Mutating a minibinder against a Mycobacteriales helix-turn-helix protein

The binder covers a patch of this helix-turn-helix protein where a loop carrying leucine, proline and threonine runs beside strands bearing aromatic and branched side chains. Acidic residues lie around the edges. The binder itself is a helical miniprotein of 79 residues. All structures and binding effects described here are computed, and none has been tested by experiment.

Target sequence: MSQQYGHAHAARPIAPPQRAARRAPINSEELNELPTIKGRDEAVAFVKDRLGVPMTPTRMRAAIERRELPVFKISGANYLTEKDLYLWILSLATPSKGGAA

Starting binder sequence: SKRRYSERELTMFVIIREEYRMRKPGFGPPGGDAEELLRALREEGISREELLRFLRKLERNVKDPEIKRDVRWLIRRVQ

Here is the predicted structure of the unmutated complex.
Amino acid sequence: MSQQYGHAHAARPIAPPQRAARRAPINSEELNELPTIKGRDEAVAFVKDRLGVPMTPTRMRAAIERRELPVFKISGANYLTEKDLYLWILSLATPSKGGAA
Amino acid sequence: SKRRYSERELTMFVIIREEYRMRKPGFGPPGGDAEELLRALREEGISREELLRFLRKLERNVKDPEIKRDVRWLIRRVQ
């Protein structure tokens, strides 16, 4: 990407490149370590919106049920942290992940 | 991976959130009952002093100014 655009002195024909950008680097120090994510749907939203990774409710439910990542169950509800979700996603990207839970 | 908060501290956070009726991500204005919160924590074996230690740790480490404000407010209520 060699073009920068900040202002148009002639209406730039900018189709911003739609290259397959790699996921933006995540600063893990900014990820919440508190159990602020309540339940499957909030976890799916975090993974999709903040981490930029496709995620289905079915896959997320399975991960929670199988304890593929730390889950805090209080009063019948499952809570997760942003950092644990991030680390879990990284573990899925590892080519040699065996599958023992 | 090294955690900033222990499992016990994460349990405290969830109890505070649910018993004090605080909004995610912060605790919200004090609409809850501090005595009810302390009682709920005591049933889990968590003392008032343990709660205060955790709240001060949150105050130091949380970046969100709304959560910091709510934590400071709660400290005043329970100390």

In the starting model, the binder's N-terminal loop places Arg3 by target Asp84, and Arg4 and Tyr5 by target Glu33. Its first helix lays Leu10, Phe13 and Val14 across the target's Leu34–Thr36 loop and the strand residues Phe72, Ile74 and Tyr79. Every mutation is in the binder, and each variant is built from and compared with the current lead, initially the starting sequence.

1. The complex with the binder bearing R3H and Y5I is predicted to be much looser than with the current lead. In the lead's N-terminal loop, Arg3 forms a salt bridge with target Asp84, and Tyr5 rests against target Glu33 and Leu34. Histidine is shorter than arginine and mostly uncharged, while isoleucine lacks tyrosine's flat ring. The variant cannot be placed reliably on the target, and either mutation could be responsible.

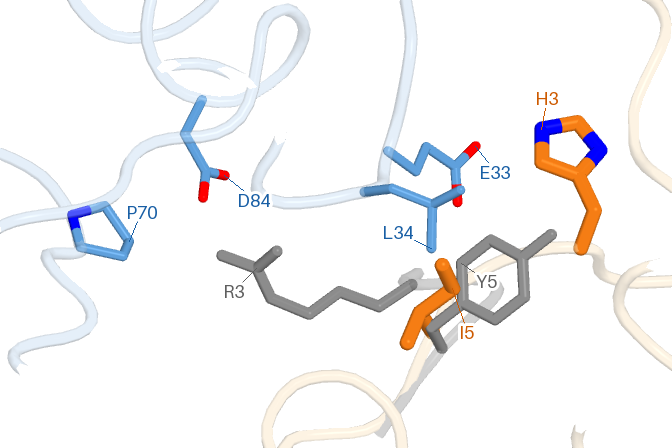
R3H and Y5I laid onto the earlier pose near target Glu33, Leu34, Pro70 and Asp84, with old side chains gray, new ones orange and target residues blue. In every panel, a dashed line is a polar contact in that particular model; the text goes by what most predictions agree on, which may be fewer bonds.

2. As far as predicted binding goes, R4K with F13L is detrimental. Binder Arg4 hydrogen bonds to target Glu33 through a backbone contact, and Phe13, in the first helix, covers target Leu34, Pro35 and Thr36. Lysine keeps the charge, but leucine offers less surface than a ring, which may matter over this loop. The variant's placement is too uncertain to check that idea.

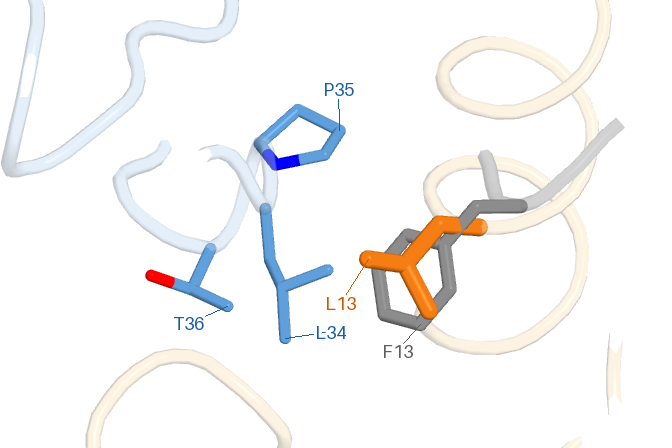
F13L beside target Leu34, Pro35 and Thr36.

3. I read F13Y with V71A as a predicted gain for binding. Binder Tyr13 covers target Leu34, Pro35 and Thr36 just as phenylalanine does, keeping the ring and adding a hydroxyl. Position 71, in the binder's fourth helix, has no lasting target contact as valine or alanine. The contacts do not explain the gain or show which mutation supplies it. Both enter the lead.

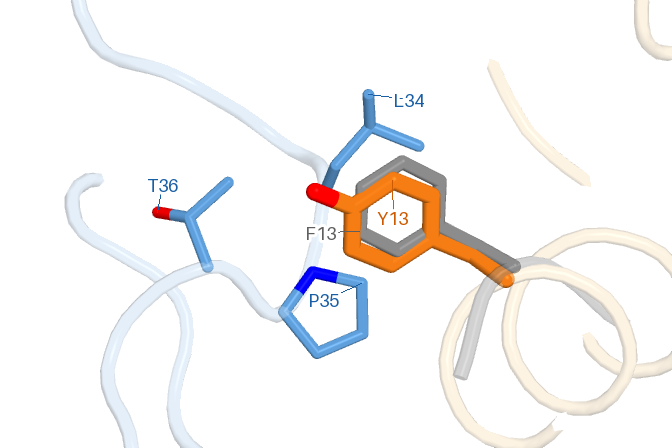
F13Y beside target Leu34, Pro35 and Thr36.

4. The variant with Y13W and R23E is expected to bind more weakly than the current lead. Tryptophan puts a larger ring system where binder Tyr13 meets target Leu34, Pro35 and Thr36. Glutamate reverses the charge of binder Arg23, a loop residue close to the likewise positive target Lys38. That looks helpful on paper, yet no dependable binding arrangement emerges. Tryptophan may be too bulky, though the two effects cannot be separated.

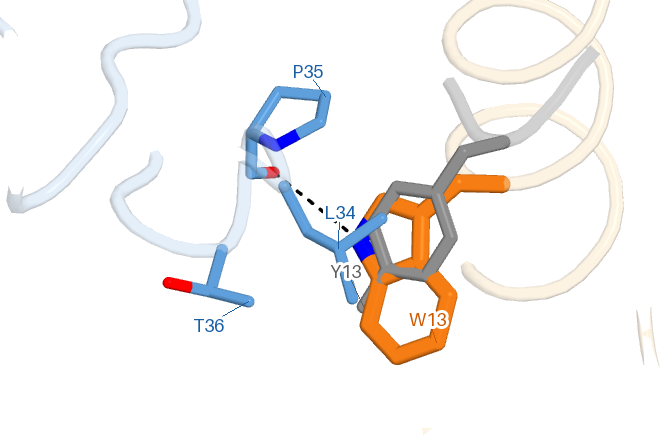
Y13W beside target Leu34, Pro35 and Thr36.

5. The computed verdict on R3Y with K63D is that binding worsens sharply. Tyrosine cannot reproduce the salt bridge from binder Arg3 to target Asp84. Binder Lys63, in a loop, only grazes target Glu30, but aspartate there would bring acid near acid. Both changes plausibly suit the target's acidic rim poorly, although the model gives no trustworthy position for this variant.

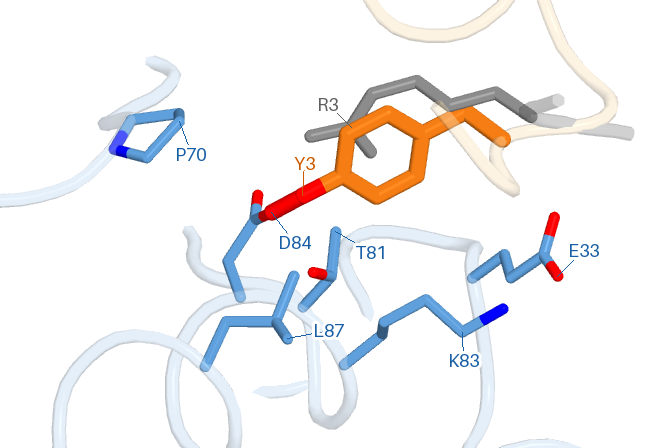
R3Y among target Glu33, Pro70, Thr81, Lys83, Asp84 and Leu87.

6. With R23I, the complex is likely looser than with the current lead. Isoleucine removes the positive charge near target Lys38 and makes no consistent target contact of its own. The contacts do not account for the loss. As in variant 4, removing an apparent repulsion brings no predicted benefit, so Arg23 stays in the binder.

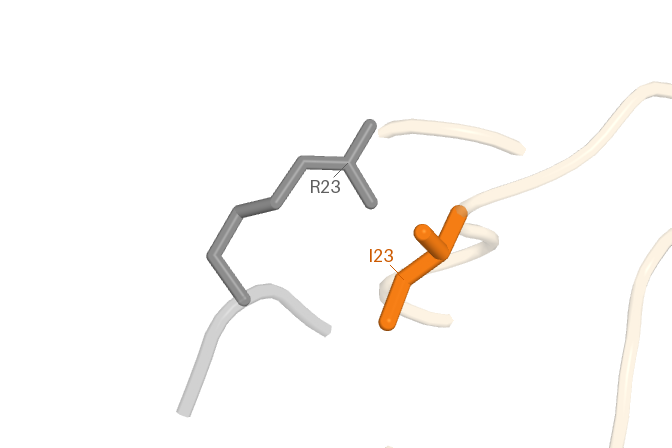
R23I with the old binder laid onto the new pose, and no target residue close enough to draw.

7. For modeled binding, the combination of L10W, M12P and E18L is highly detrimental. All lie in the binder's first helix. Leu10 sits against target Leu34, Pro35 and Phe72. Glu18 forms a salt bridge with target Lys38, hydrogen bonds to Tyr79 and touches Ile74, and leucine can make neither polar bond. Met12 has no regular target contact, but proline could disrupt the helix that presents the others. With no credible pose for the variant, the blame stays shared.

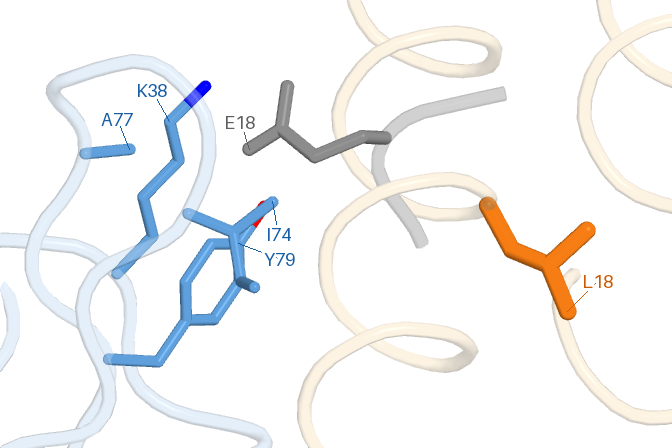
E18L laid onto the earlier pose near target Lys38, Ile74, Ala77 and Tyr79.

8. As I see it, E44K is a gain for predicted binding. Position 44, in the binder's second helix, holds no persistent target contact before or after. Elsewhere, binder Arg4 now lies against target Glu33 and forms a salt bridge with it. A more positive binder may suit this acidic surface, but any such effect is indirect. Lys44 is carried forward.

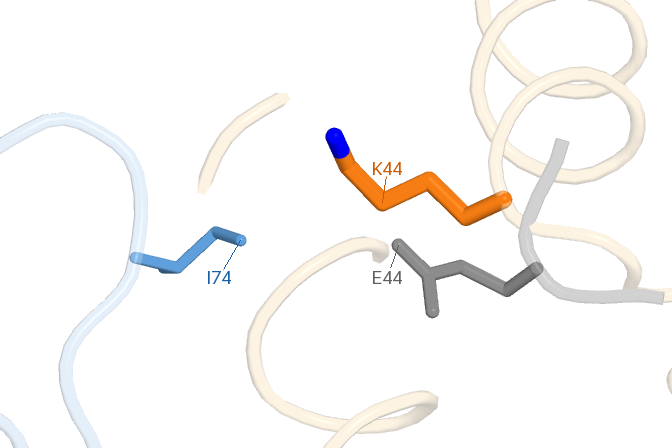
E44K with target Ile74.

9. The variant carrying R3I, F54N and I67E is predicted to be a far weaker binder. Isoleucine removes the charge that binder Arg3 offers target Asp84. Binder Phe54, in the third helix, brushes target Leu34, and Ile67, in the fourth, sits against it. Making both polar probably spoils the leucine's nonpolar surroundings and may unsettle the binder's fold. The variant's docking is too uncertain to distinguish these causes.

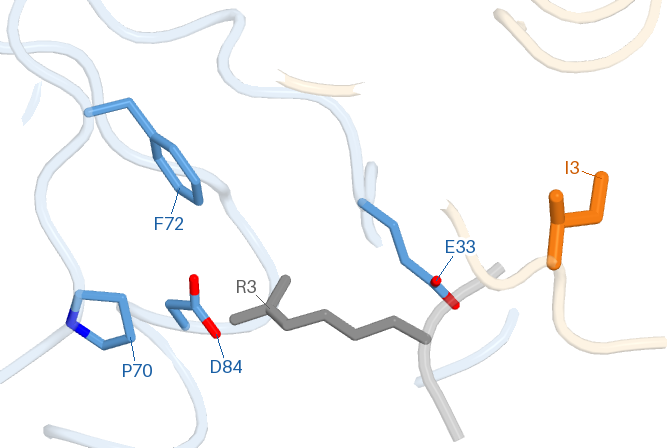
R3I laid onto the earlier pose near target Glu33, Pro70, Phe72 and Asp84.

10. For L10F, the modeled verdict is greatly improved binding. In the binder's first helix, Leu10 touches target Leu34, Pro35 and Phe72, whereas Phe10 keeps Pro35 and Phe72 and trades Leu34 for Thr81. The pose shifts, bringing binder Arg3 and Glu7 against target Phe72 and pairing binder Arg17 with target Glu42. Binder Arg17 and Glu18 stop leaning on target Tyr79, and binder Arg4 on target Glu33. The phenyl ring seems to fit between the target's proline and phenylalanine better than leucine does. This variant becomes the lead.

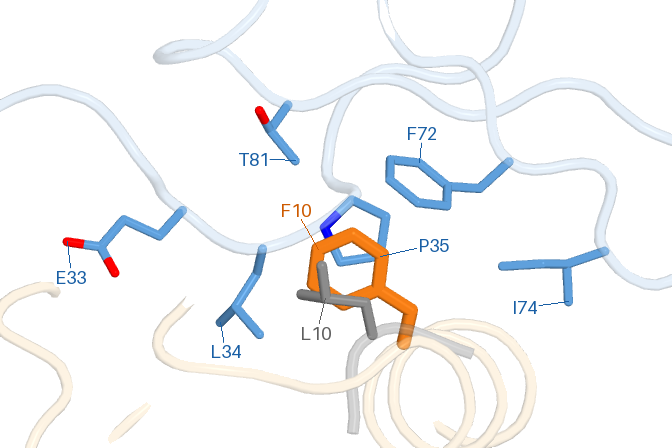
L10F among target Glu33, Leu34, Pro35, Phe72, Ile74 and Thr81.

11. The complex with the binder bearing E7N and V14T is likely much looser. Both first-helix positions keep their partners: Asn7 still meets target Phe72, and Thr14 still meets target Pro35, Ile74 and Tyr79. Binder Arg3, however, leaves target Phe72. Threonine resembles valine in shape but brings a hydroxyl into a largely nonpolar spot, a possible cost that cannot be separated from the loss of Glu7's charge.

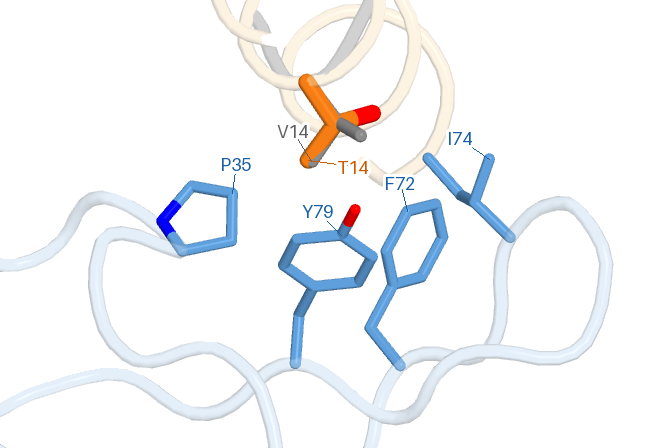
V14T beside target Pro35, Phe72, Ile74 and Tyr79.

12. As far as computed binding goes, F10K is detrimental. Binder Lys10 still touches target Pro35 and Phe72 but misses Thr81. Binder Arg3 loses target Phe72 and its salt bridge to Asp84, and binder Arg17 loses target Glu42. New contacts from binder Arg17 to target Tyr79, and from binder Glu18 to target Ile74 and Tyr79, evidently do not compensate. A flexible, charged chain appears to seat the helix less well than a phenyl ring.

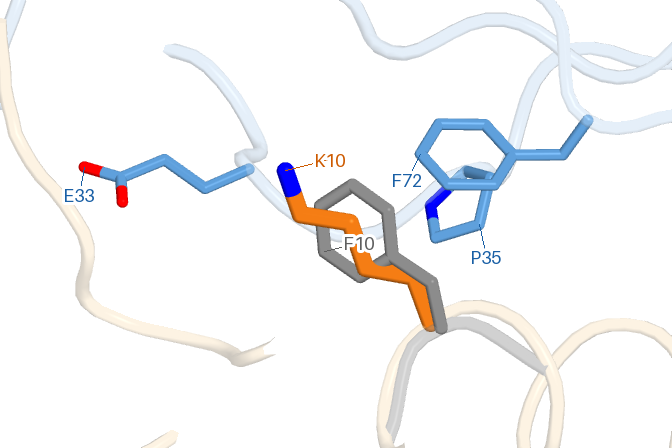
F10K near target Glu33, Pro35 and Phe72, with the old binder laid onto the new pose.

13. My reading is that P30S leaves predicted binding about the same. This binder loop position has no sustained target contact with either residue, which fits its tolerance of serine. Binder Ile67 slips off target Leu34 at no clear cost. The lead keeps Pro30.

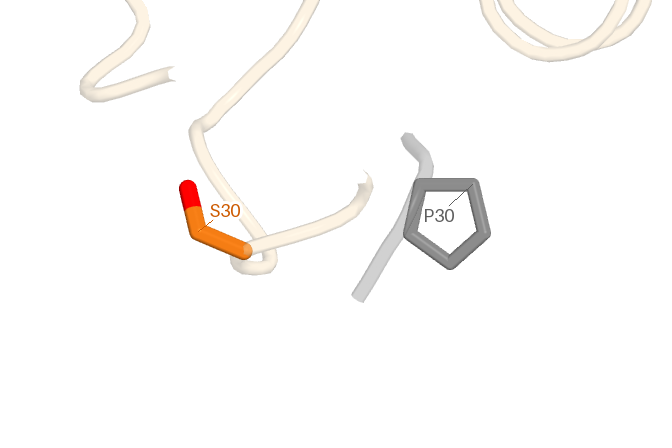
P30S with the old binder laid onto the new pose, and no target residue near enough to show.

14. The variant with R17K, M22S and L58M is expected to be the stronger binder. In the binder's first helix, Arg17 hydrogen bonds to the backbone of target Thr36 and pairs with target Glu42, and Lys17 keeps neither contact. Binder loop position 22 has no stable target contact either way. Met58, in the third helix, meets target Leu34 as leucine does. Binder Phe54 now also settles against that leucine and binder Asp64 hydrogen bonds to target Asn32, while binder Val14 loses target Pro35. A better fit around target Leu34 may outweigh the losses, but no mutation can be credited alone. All three join the lead.

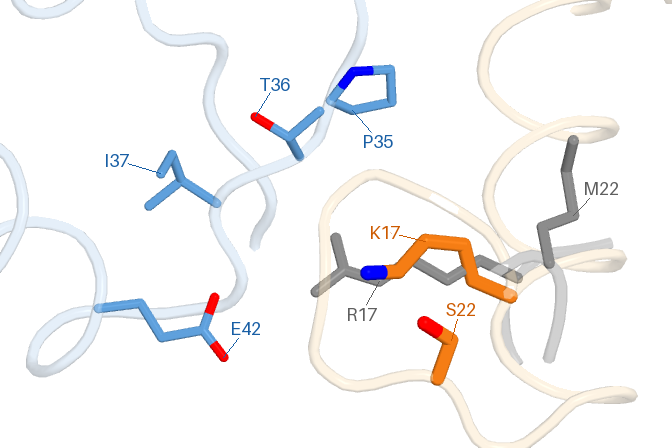
R17K and M22S with target Pro35, Thr36, Ile37 and Glu42.

15. The predicted verdict on F10W with Y13F is that binding worsens. Binder Trp10 retains target Pro35, Phe72 and Thr81 and adds a hydrogen bond to the backbone of target Glu33. Binder Phe13 retains target Leu34, Pro35 and Thr36. Binder Val14 gains target Pro35 and Phe72, but binder Arg3 and Glu7 both lose that phenylalanine. The larger ring may displace them, or Tyr13's hydroxyl may be missed.

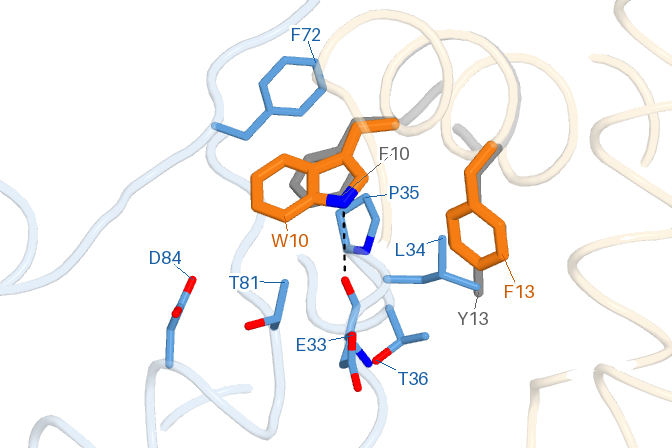
F10W and Y13F among target Glu33, Leu34, Pro35, Thr36, Phe72, Thr81 and Asp84.

16. With R4Q, the complex is likely no different in strength from that of the current lead. Arg4, in the binder's N-terminal loop, forms a salt bridge with target Glu33, whereas glutamine only skims it. The bridge seems to contribute little, as is common for charge pairs open to water. The lead keeps Arg4.

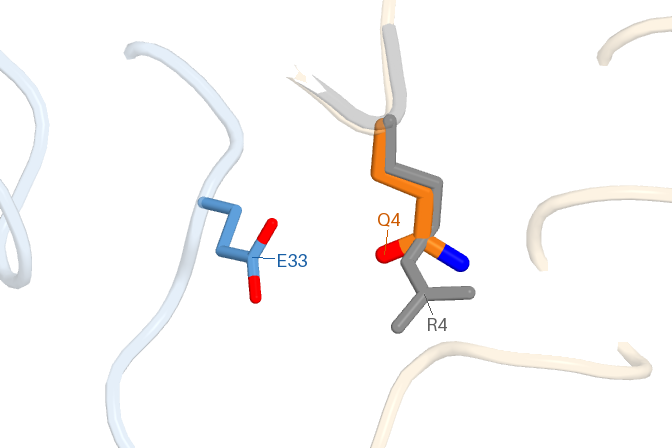
R4Q beside target Glu33.

17. In terms of expected binding, E18L with I67Y is strongly detrimental. In this lead, binder position 18 hardly reaches target Tyr79, whether glutamate or leucine. Binder Ile67 sits against target Leu34, while Tyr67 meets Thr36 instead. Binder Asp64 loses its hydrogen bond to target Asn32, and binder Arg3 leaves target Phe72. Tyrosine may be too large for the space around the leucine, but E18L also appears in variant 7 and could contribute.

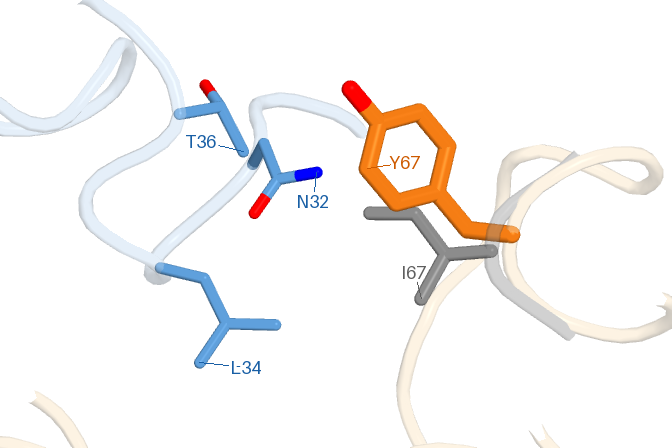
I67Y near target Asn32, Leu34 and Thr36.

18. I read R3K with F10K as a large predicted loss for binding. Binder Lys3 keeps the positive charge but holds neither target Asp84 nor Phe72. Binder Lys10 again touches target Pro35 and Phe72 without Thr81, and binder Asp64 loses target Asn32. Binder Val14 regains target Pro35, and binder Lys17 and Glu18 meet target Tyr79. The drop exceeds that for F10K alone, hinting that arginine's reach and flat guanidinium group matter, although the two comparisons use different leads.

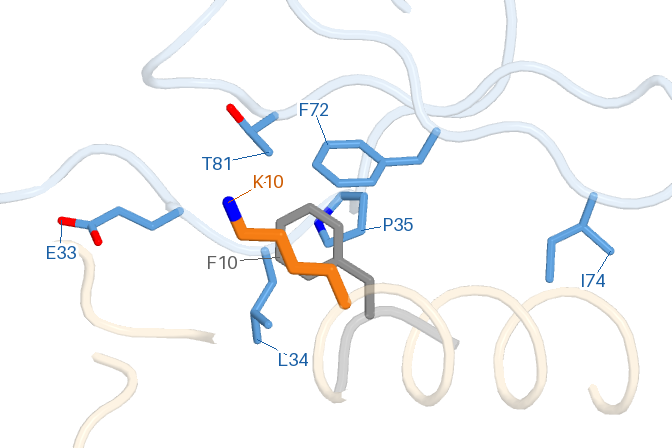
F10K among target Glu33, Leu34, Pro35, Phe72, Ile74 and Thr81.

The best design overall is variant 14, which carries L10F, F13Y, R17K, M22S, E44K, L58M and V71A. It is predicted to bind far better than the starting design, and its interface is modeled with confidence.

Final binder sequence: SKRRYSEREFTMYVIIKEEYRSRKPGFGPPGGDAEELLRALREKGISREELLRFLRKMERNVKDPEIKRDARWLIRRVQ

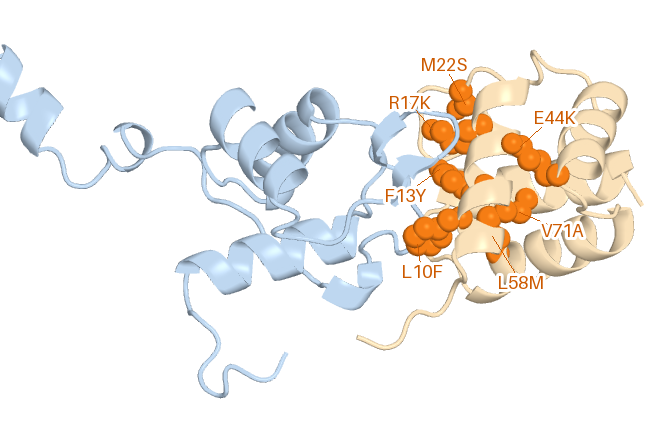
The final complex, with the target pale blue, the binder pale orange and side chains that differ from the start shown as orange spheres.

Against this target, the predictions favor a nonpolar center with well-matched side chains. The clearest preference is phenylalanine at binder position 10, against target Pro35, Phe72 and Thr81, where it outperforms both leucine and lysine. The favored design also lays Tyr13 over the target's Leu34–Thr36 loop and Val14 against target Ile74 and Tyr79. It surrounds target Leu34 with binder Tyr5, Phe54, Met58 and Ile67, though support for these choices comes from combined mutations.

At the rim, the models favor keeping binder Arg3 for target Asp84 and Phe72, since every variant replacing it fares far worse, albeit always alongside other mutations. Binder Glu7 against target Phe72 and binder Asp64 bonded to target Asn32 complete that edge. Binder Arg23 and Lys44 are preferred without a clear direct explanation, while position 4 tolerates glutamine and position 30 serine. The predictions caution against polar residues in the nonpolar center, tryptophan at binder position 10 or 13, tyrosine at 67, leucine at 18 and proline within the first helix, with the reservation that most of these appear only in combination.